Engineer: How does a binder grip an acidic surface where an exposed strand edge lies beside a hydrophobic patch? The target is archaeal elongation factor 1-beta.

Target sequence: MGEVIVTIKILPEDSAININQLKERVNSKLDKICKVAKMEVQEIAFGLKAVKAQVIIPDAEGEIDKVESSITGIEGVGQVDTEDMSLL

Starting 84-residue minibinder: SESEIEEFIEFAKENPKLAQRVLISLLADMAEEEEGGGGRRRRRKWKNEEVLEYYEILRNLPKEDLLELIPVVLEIIKEAEEEQ

A model of the two together, with the target as the first chain:
Amino acid sequence: MGEVIVTIKILPEDSAININQLKERVNSKLDKICKVAKMEVQEIAFGLKAVKAQVIIPDAEGEIDKVESSITGIEGVGQVDTEDMSLL
Amino acid sequence: SESEIEEFIEFAKENPKLAQRVLISLLADMAEEEEGGGGRRRRRKWKNEEVLEYYEILRNLPKEDLLELIPVVLEIIKEAEEEQ
């Protein structure tokens, strides 16, 4: 049927995590399992930052769970928020 | 409740990294709410059950109580990290 573009916010375990290194770890993992459309650092508050990723995955059951589980297992990831999913 | 707030304060003194993760999640929610995106979050994945438990407790506080608590806990976290 098609693909979805998914926006995922990845929050660090704490503020001591080097956000650029976290971004690279996430990018390396995601490149192996899906198309990465965009990845950037986002300012949150009080000097805290997050990685915001847009990925393209098949519109099928289990595909988003696979992505979320892969990101959750990365060193330095504290939380994974899936914010938007849109059909392409 | 007041006893749950006191429990979190003691938790933050012993576990400043985990308490920080609770605060990061709450602050992210507040920032998204103010930007008009608060109803668009579809899924959230948590790594630590204690962080989730405290997040749920604290997110249910009146906003004004939460705003008063945040600076207090940030100072506790800062002091705990300086002693380590």

Analyst: The starting design lays helix 2 across the patch and pairs a basic strand with that edge. All structures and binding changes here come from computational modelling, not measurement.

Engineer: The first trial makes R21->Q and E33->A in the binder's helix 2. R21 rests against target E13; E33 has no lasting contact. Is predicted binding preserved, improved, or reduced?

Analyst: Preserved, so the start remains the baseline, our best design so far. Q21 still meets target E13, suggesting that this contact needs no positive charge.

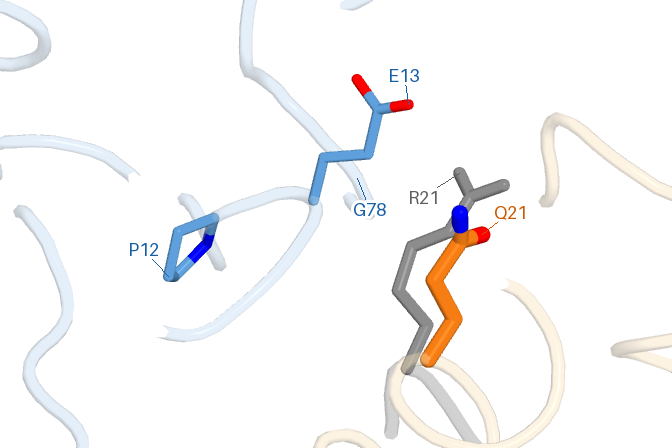
R21->Q near target P12, E13 and G78, with the old side chain gray, the new one orange and target residues blue. Only one of the repeated predictions is pictured each time, with dashes for its possible hydrogen bonds; the text follows the consensus of the predictions, so the two can differ.

Engineer: In that helix, L27 touches target F46 and A28 touches target L11. Is L27->M with A28->Y a predicted improvement or regression?

Analyst: An improvement, and the new baseline. M27 adds target L48, while Y28 lies against target K9, L11 and I44 and hydrogen-bonds to K9 and E83. Together they probably cover the patch more fully.

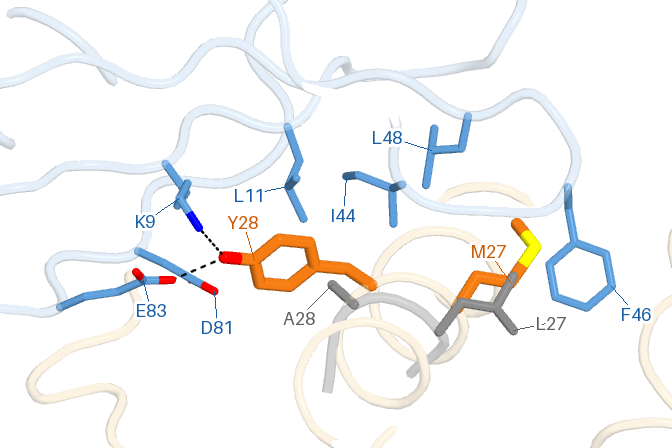
A28->Y and L27->M near target K9, L11, I44, F46, L48 and E83.

Engineer: Y28->K replaces that ring, and R43->M replaces a strand arginine salt-bridged to target D65 and E68. Predicted gain, loss or no change?

Analyst: A large loss, with no reliable bound arrangement. Removing both aromatic packing and charge pairing may be responsible.

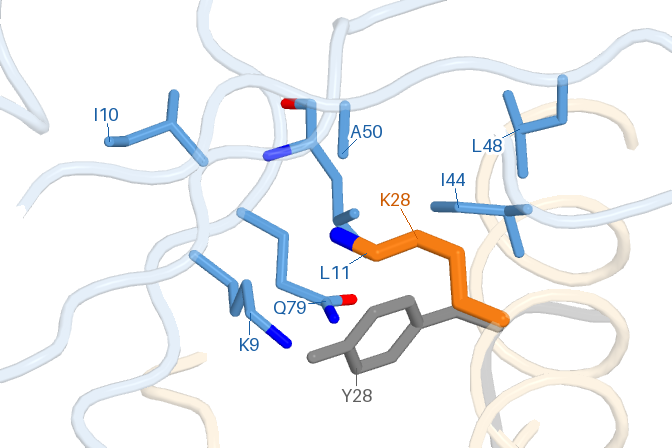
Y28->K overlaid on the earlier pose, near target K9, L11 and I44.

Engineer: Binder R21 now touches target E13 and hydrogen-bonds to the target's G78 backbone; Y28 covers the patch. How does modelled binding fare after R21->Y and Y28->I?

Analyst: It is greatly reduced, and the binder's placement is uncertain. Lost hydrogen bonds could matter at either position.

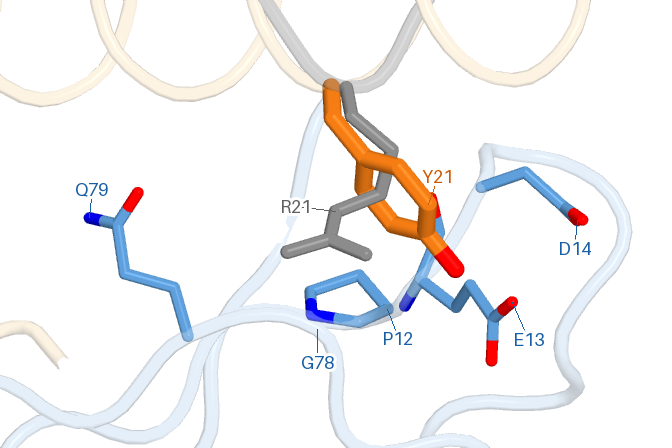
R21->Y overlaid on the earlier pose, near target E13 and G78.

Engineer: Loop residue R41 contacts target D81, and strand residue W46 grazes target Q79. Is R41->S with W46->H a computed improvement or regression?

Analyst: A regression. H46 meets target Q79, but S41 only brushes target T82 and E83, and binder K17 loses its salt bridge to target D14. Less positive charge may suit this acidic surface poorly.

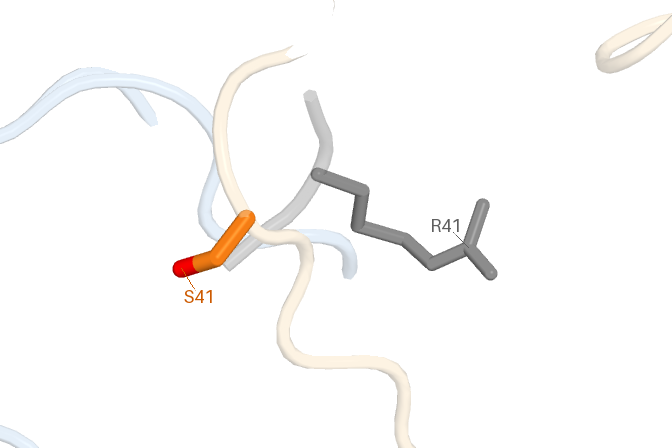
R41->S, with the old binder overlaid on the new pose.

Engineer: R21->H changes the neighbor of target E13 and G78, while I24->K changes a helix residue nestled against target L11, D14 and L48. Expected gain, loss or no change?

Analyst: Loss. H21 touches target G78 and hydrogen-bonds to Q79, but K24 retains only target L48. Lysine probably fits this partly hydrophobic spot less well, though both replacements could contribute.

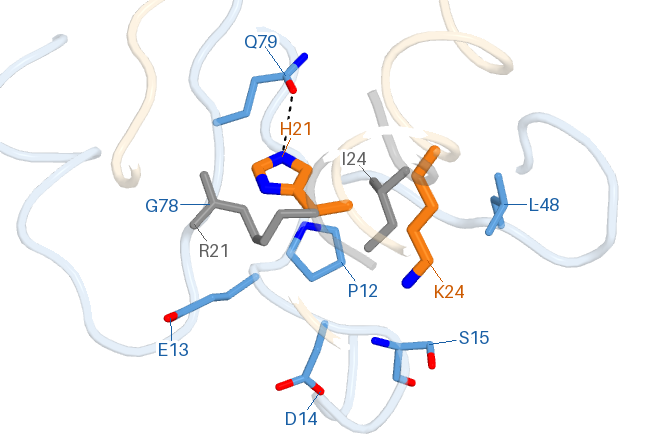
R21->H and I24->K near target D14, L48, G78 and Q79.

Engineer: I24->V shortens that same isoleucine, and R43->Q neutralizes the partner of target D65 and E68. Is predicted binding preserved, improved, or reduced?

Analyst: Reduced. V24 keeps only target L48, and Q43 makes no stable contact. Binder R42 takes over both salt bridges but leaves target E83 and M85, so the compensation seems incomplete.

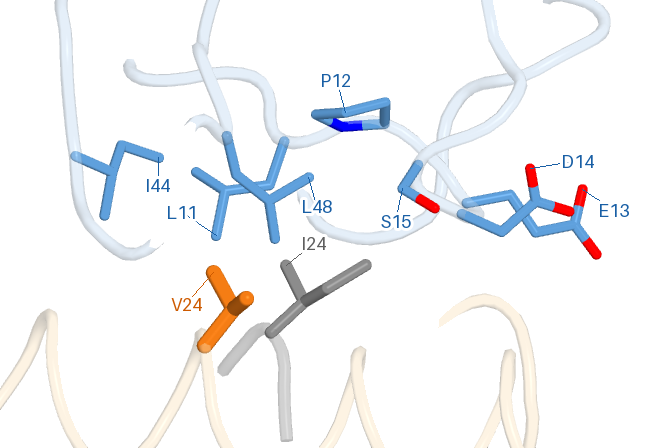
I24->V near target L11, D14 and L48.

Engineer: Y28->A removes the ring on target K9, L11 and I44, and W46->N removes the one grazing target Q79. A modelled improvement or regression?

Analyst: A large regression, with no dependable docking. Lost packing is plausible, but the starting design docks with A28, so alanine alone is an incomplete explanation.

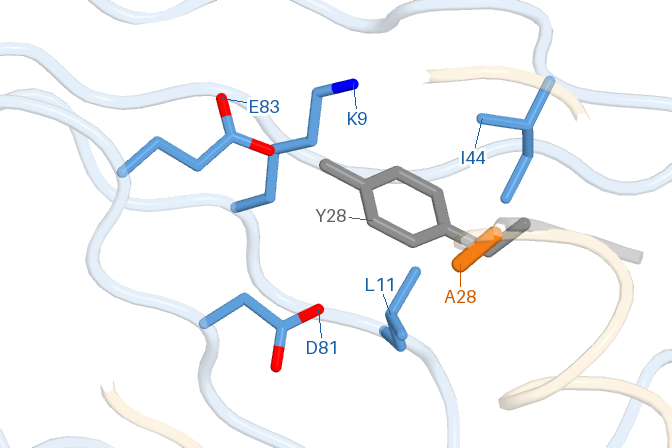
Y28->A near target K9, L11, I44 and E83.

Engineer: I24->V again trims the contact with target L11, D14 and L48, now alongside R44->D, where the strand arginine touches target Q79 and salt-bridges to D81. Predicted gain, loss or no change?

Analyst: A large loss, without a trustworthy complex. Aspartate would likely repel target D81, perhaps compounding poorer packing by valine.

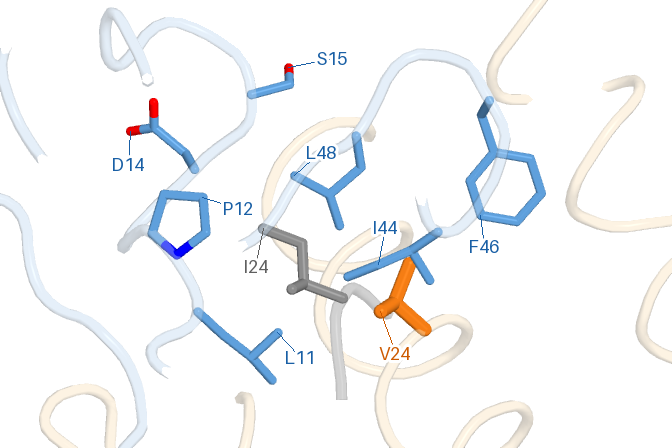
I24->V near target L11, D14 and L48.

Engineer: Helix residue A31 touches target I44, while loop residue G39 has no persistent partner. What happens to expected binding with A31->W and G39->P?

Analyst: It improves, and both join the baseline. W31 covers target I44 and A45 and hydrogen-bonds to the I44 backbone. P39 stays off the target. The indole may extend the interface while proline stiffens the loop, but their contributions cannot be separated.

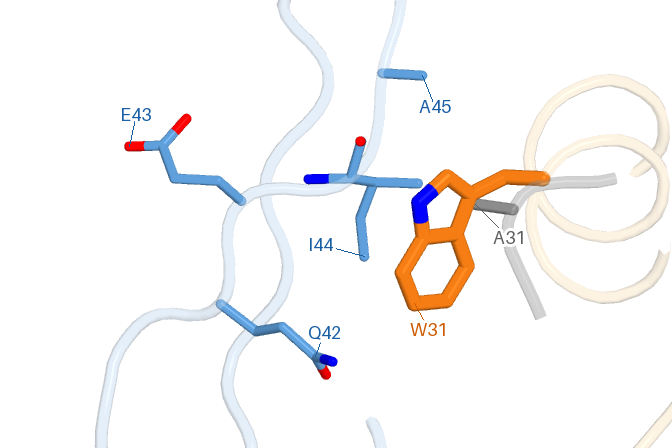
A31->W near target Q42, E43, I44 and A45.

Engineer: Binder R21 now hydrogen-bonds to target P12, G78 and Q79, and loop residue R40 salt-bridges to target D84. Is R21->I with R40->I a predicted improvement or regression?

Analyst: A large regression, leaving the binding mode unresolved. Isoleucine side chains can supply none of those polar interactions, which may explain it.

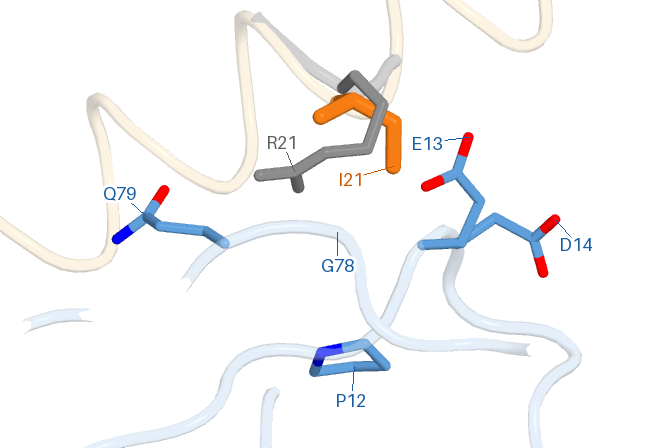
R21->I overlaid on the earlier pose, near target P12, G78 and Q79.

Engineer: R21->Q replaces that same hydrogen-bonding arginine, and E14->Q changes a helix 1 residue without a regular target contact. Computed gain, loss or no change?

Analyst: Gain, and both carry forward. Q21 keeps only its contact with target E13, while binder K47 gains a salt bridge to E13 and a backbone hydrogen bond to target G78. R21->Q earlier gave no gain with a different partner and baseline, so context or Q14 may matter.

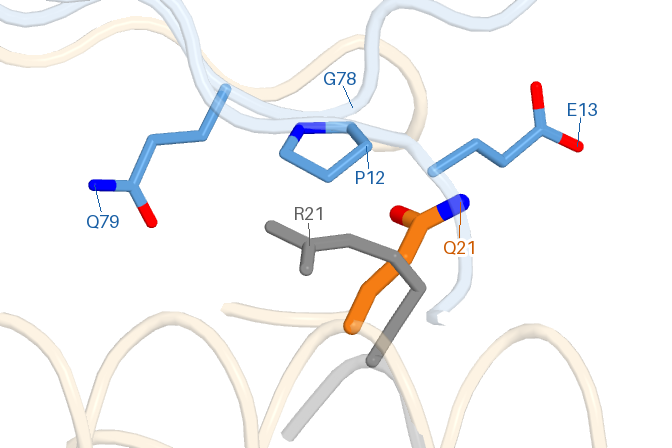
R21->Q near target P12, E13, G78 and Q79.

Engineer: Binder M27 leans on target F46, and binder R41 on target D81. Is modelled binding preserved, improved, or reduced following M27->A and R41->Y?

Analyst: Reduced. Y41 reaches target E83 and M85 and pairs with the D84 backbone, but A27 loses target F46 and merely skims I44 and L48. Lost helix packing may outweigh the new loop contacts.

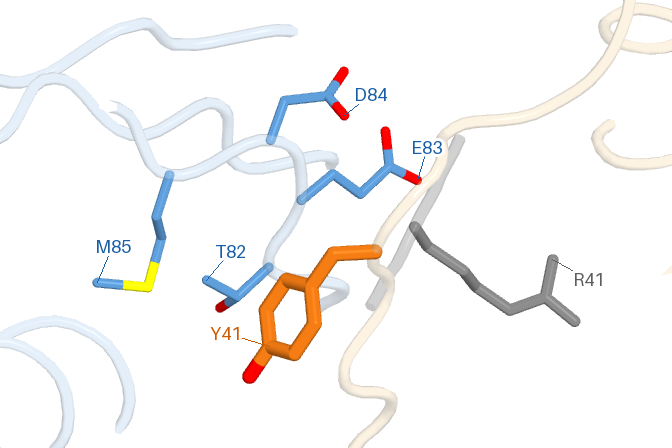
R41->Y near target E83, D84 and M85, with the old binder overlaid on the new pose.

Engineer: I24->S shrinks the residue on target L11, D14 and L48. K47->Y replaces the loop lysine bonded to target E13 and the I74, V77 and G78 backbone. An expected improvement or regression?

Analyst: A large regression. S24 retains only target L48, and Y47 hardly reaches target G78. Two anchors probably weaken together.

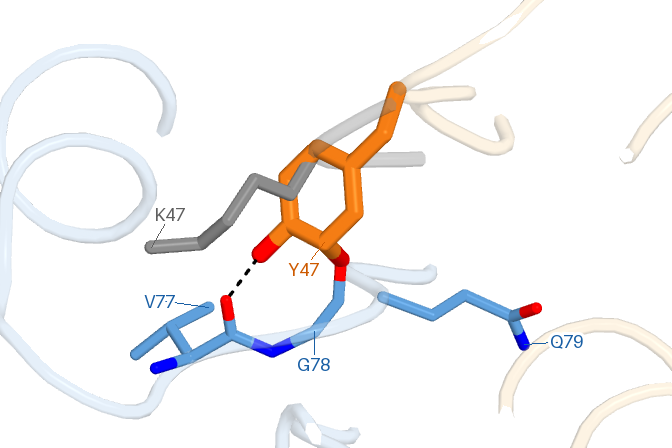
K47->Y near target V77, G78 and Q79, with the old binder overlaid on the new pose.

Engineer: Binder Q21 touches target E13, and R41 touches target D81. Predicted gain, loss or no change from Q21->R with R41->Y?

Analyst: A large loss. R21 recovers its hydrogen bonds, Y41 only brushes target T82, E83 and D84, and binder Y28 loses its bond to E83. Binder R42 gains salt bridges, so the contacts do not explain so steep a drop.

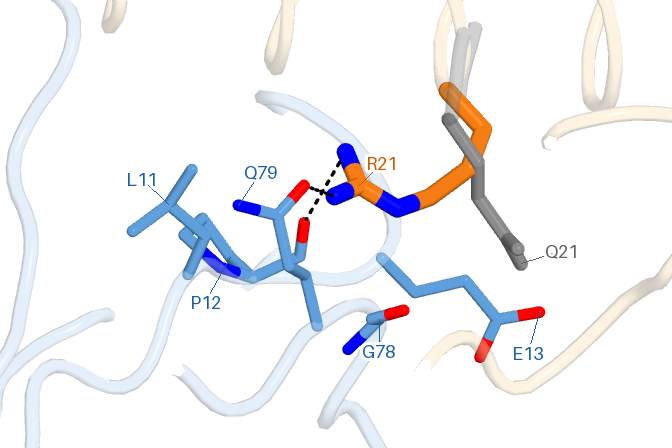
Q21->R near target P12, E13, G78 and Q79.

Engineer: I24->Y enlarges the residue on target L11, D14 and L48, and L67->K replaces a helix 4 contact with target F46. Is computed binding preserved, improved, or reduced?

Analyst: Improved, giving a new baseline. Y24 sits against target P12, D14 and L48 and hydrogen-bonds to the S15 backbone; K67 has no lasting contact. A ring with a polar tip plausibly suits this border of the patch, though its effect is not isolated.

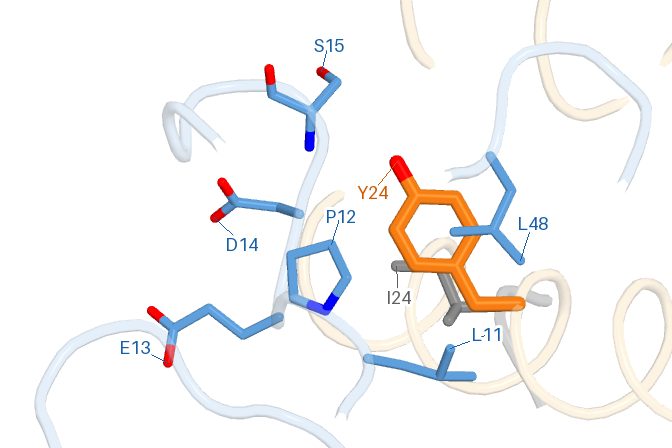
I24->Y near target P12, D14, S15 and L48.

Engineer: Which design is best overall?

Analyst: This baseline, predicted to bind far better than the start through a confidently modelled interface. It carries E14->Q, R21->Q, I24->Y, L27->M, A28->Y, A31->W, G39->P and L67->K.

Final sequence: SESEIEEFIEFAKQNPKLAQQVLYSLMYDMWEEEEGGGPRRRRRKWKNEEVLEYYEILRNLPKEDLKELIPVVLEIIKEAEEEQ

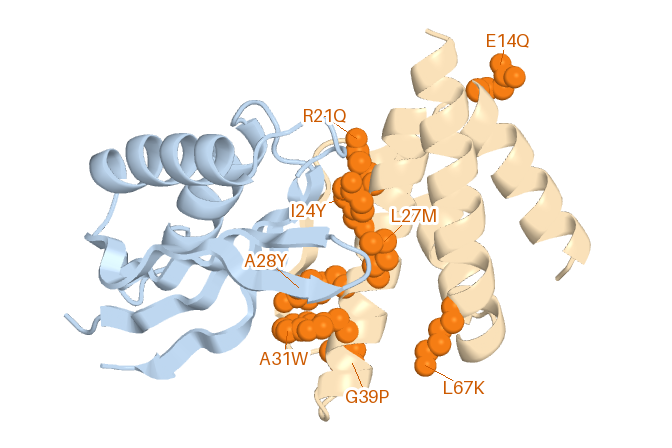
The final complex, with the target pale blue, the binder pale orange and side chains differing from the start as orange spheres.

Engineer: What does this target want from a binder?

Analyst: The predictions favor hydrogen-bonding aromatics at binder positions 24, 28 and 31, with methionine at 27, covering target L11, I44, F46 and L48 and their polar rim. Glutamine suffices at binder position 21. They also favor a basic strand paired with the backbone of target V80 and T82, with binder R43 facing target D65 and E68, R44 facing target D81, and K47 bonding to the target backbone just beyond.

Because replacements come in pairs, individual blame is uncertain. Still, the predictions argue against small side chains at binder positions 24 and 27, lysine at 24, losing the ring at 28, and giving up the positive residues at 40, 41, 43, 44 and 47.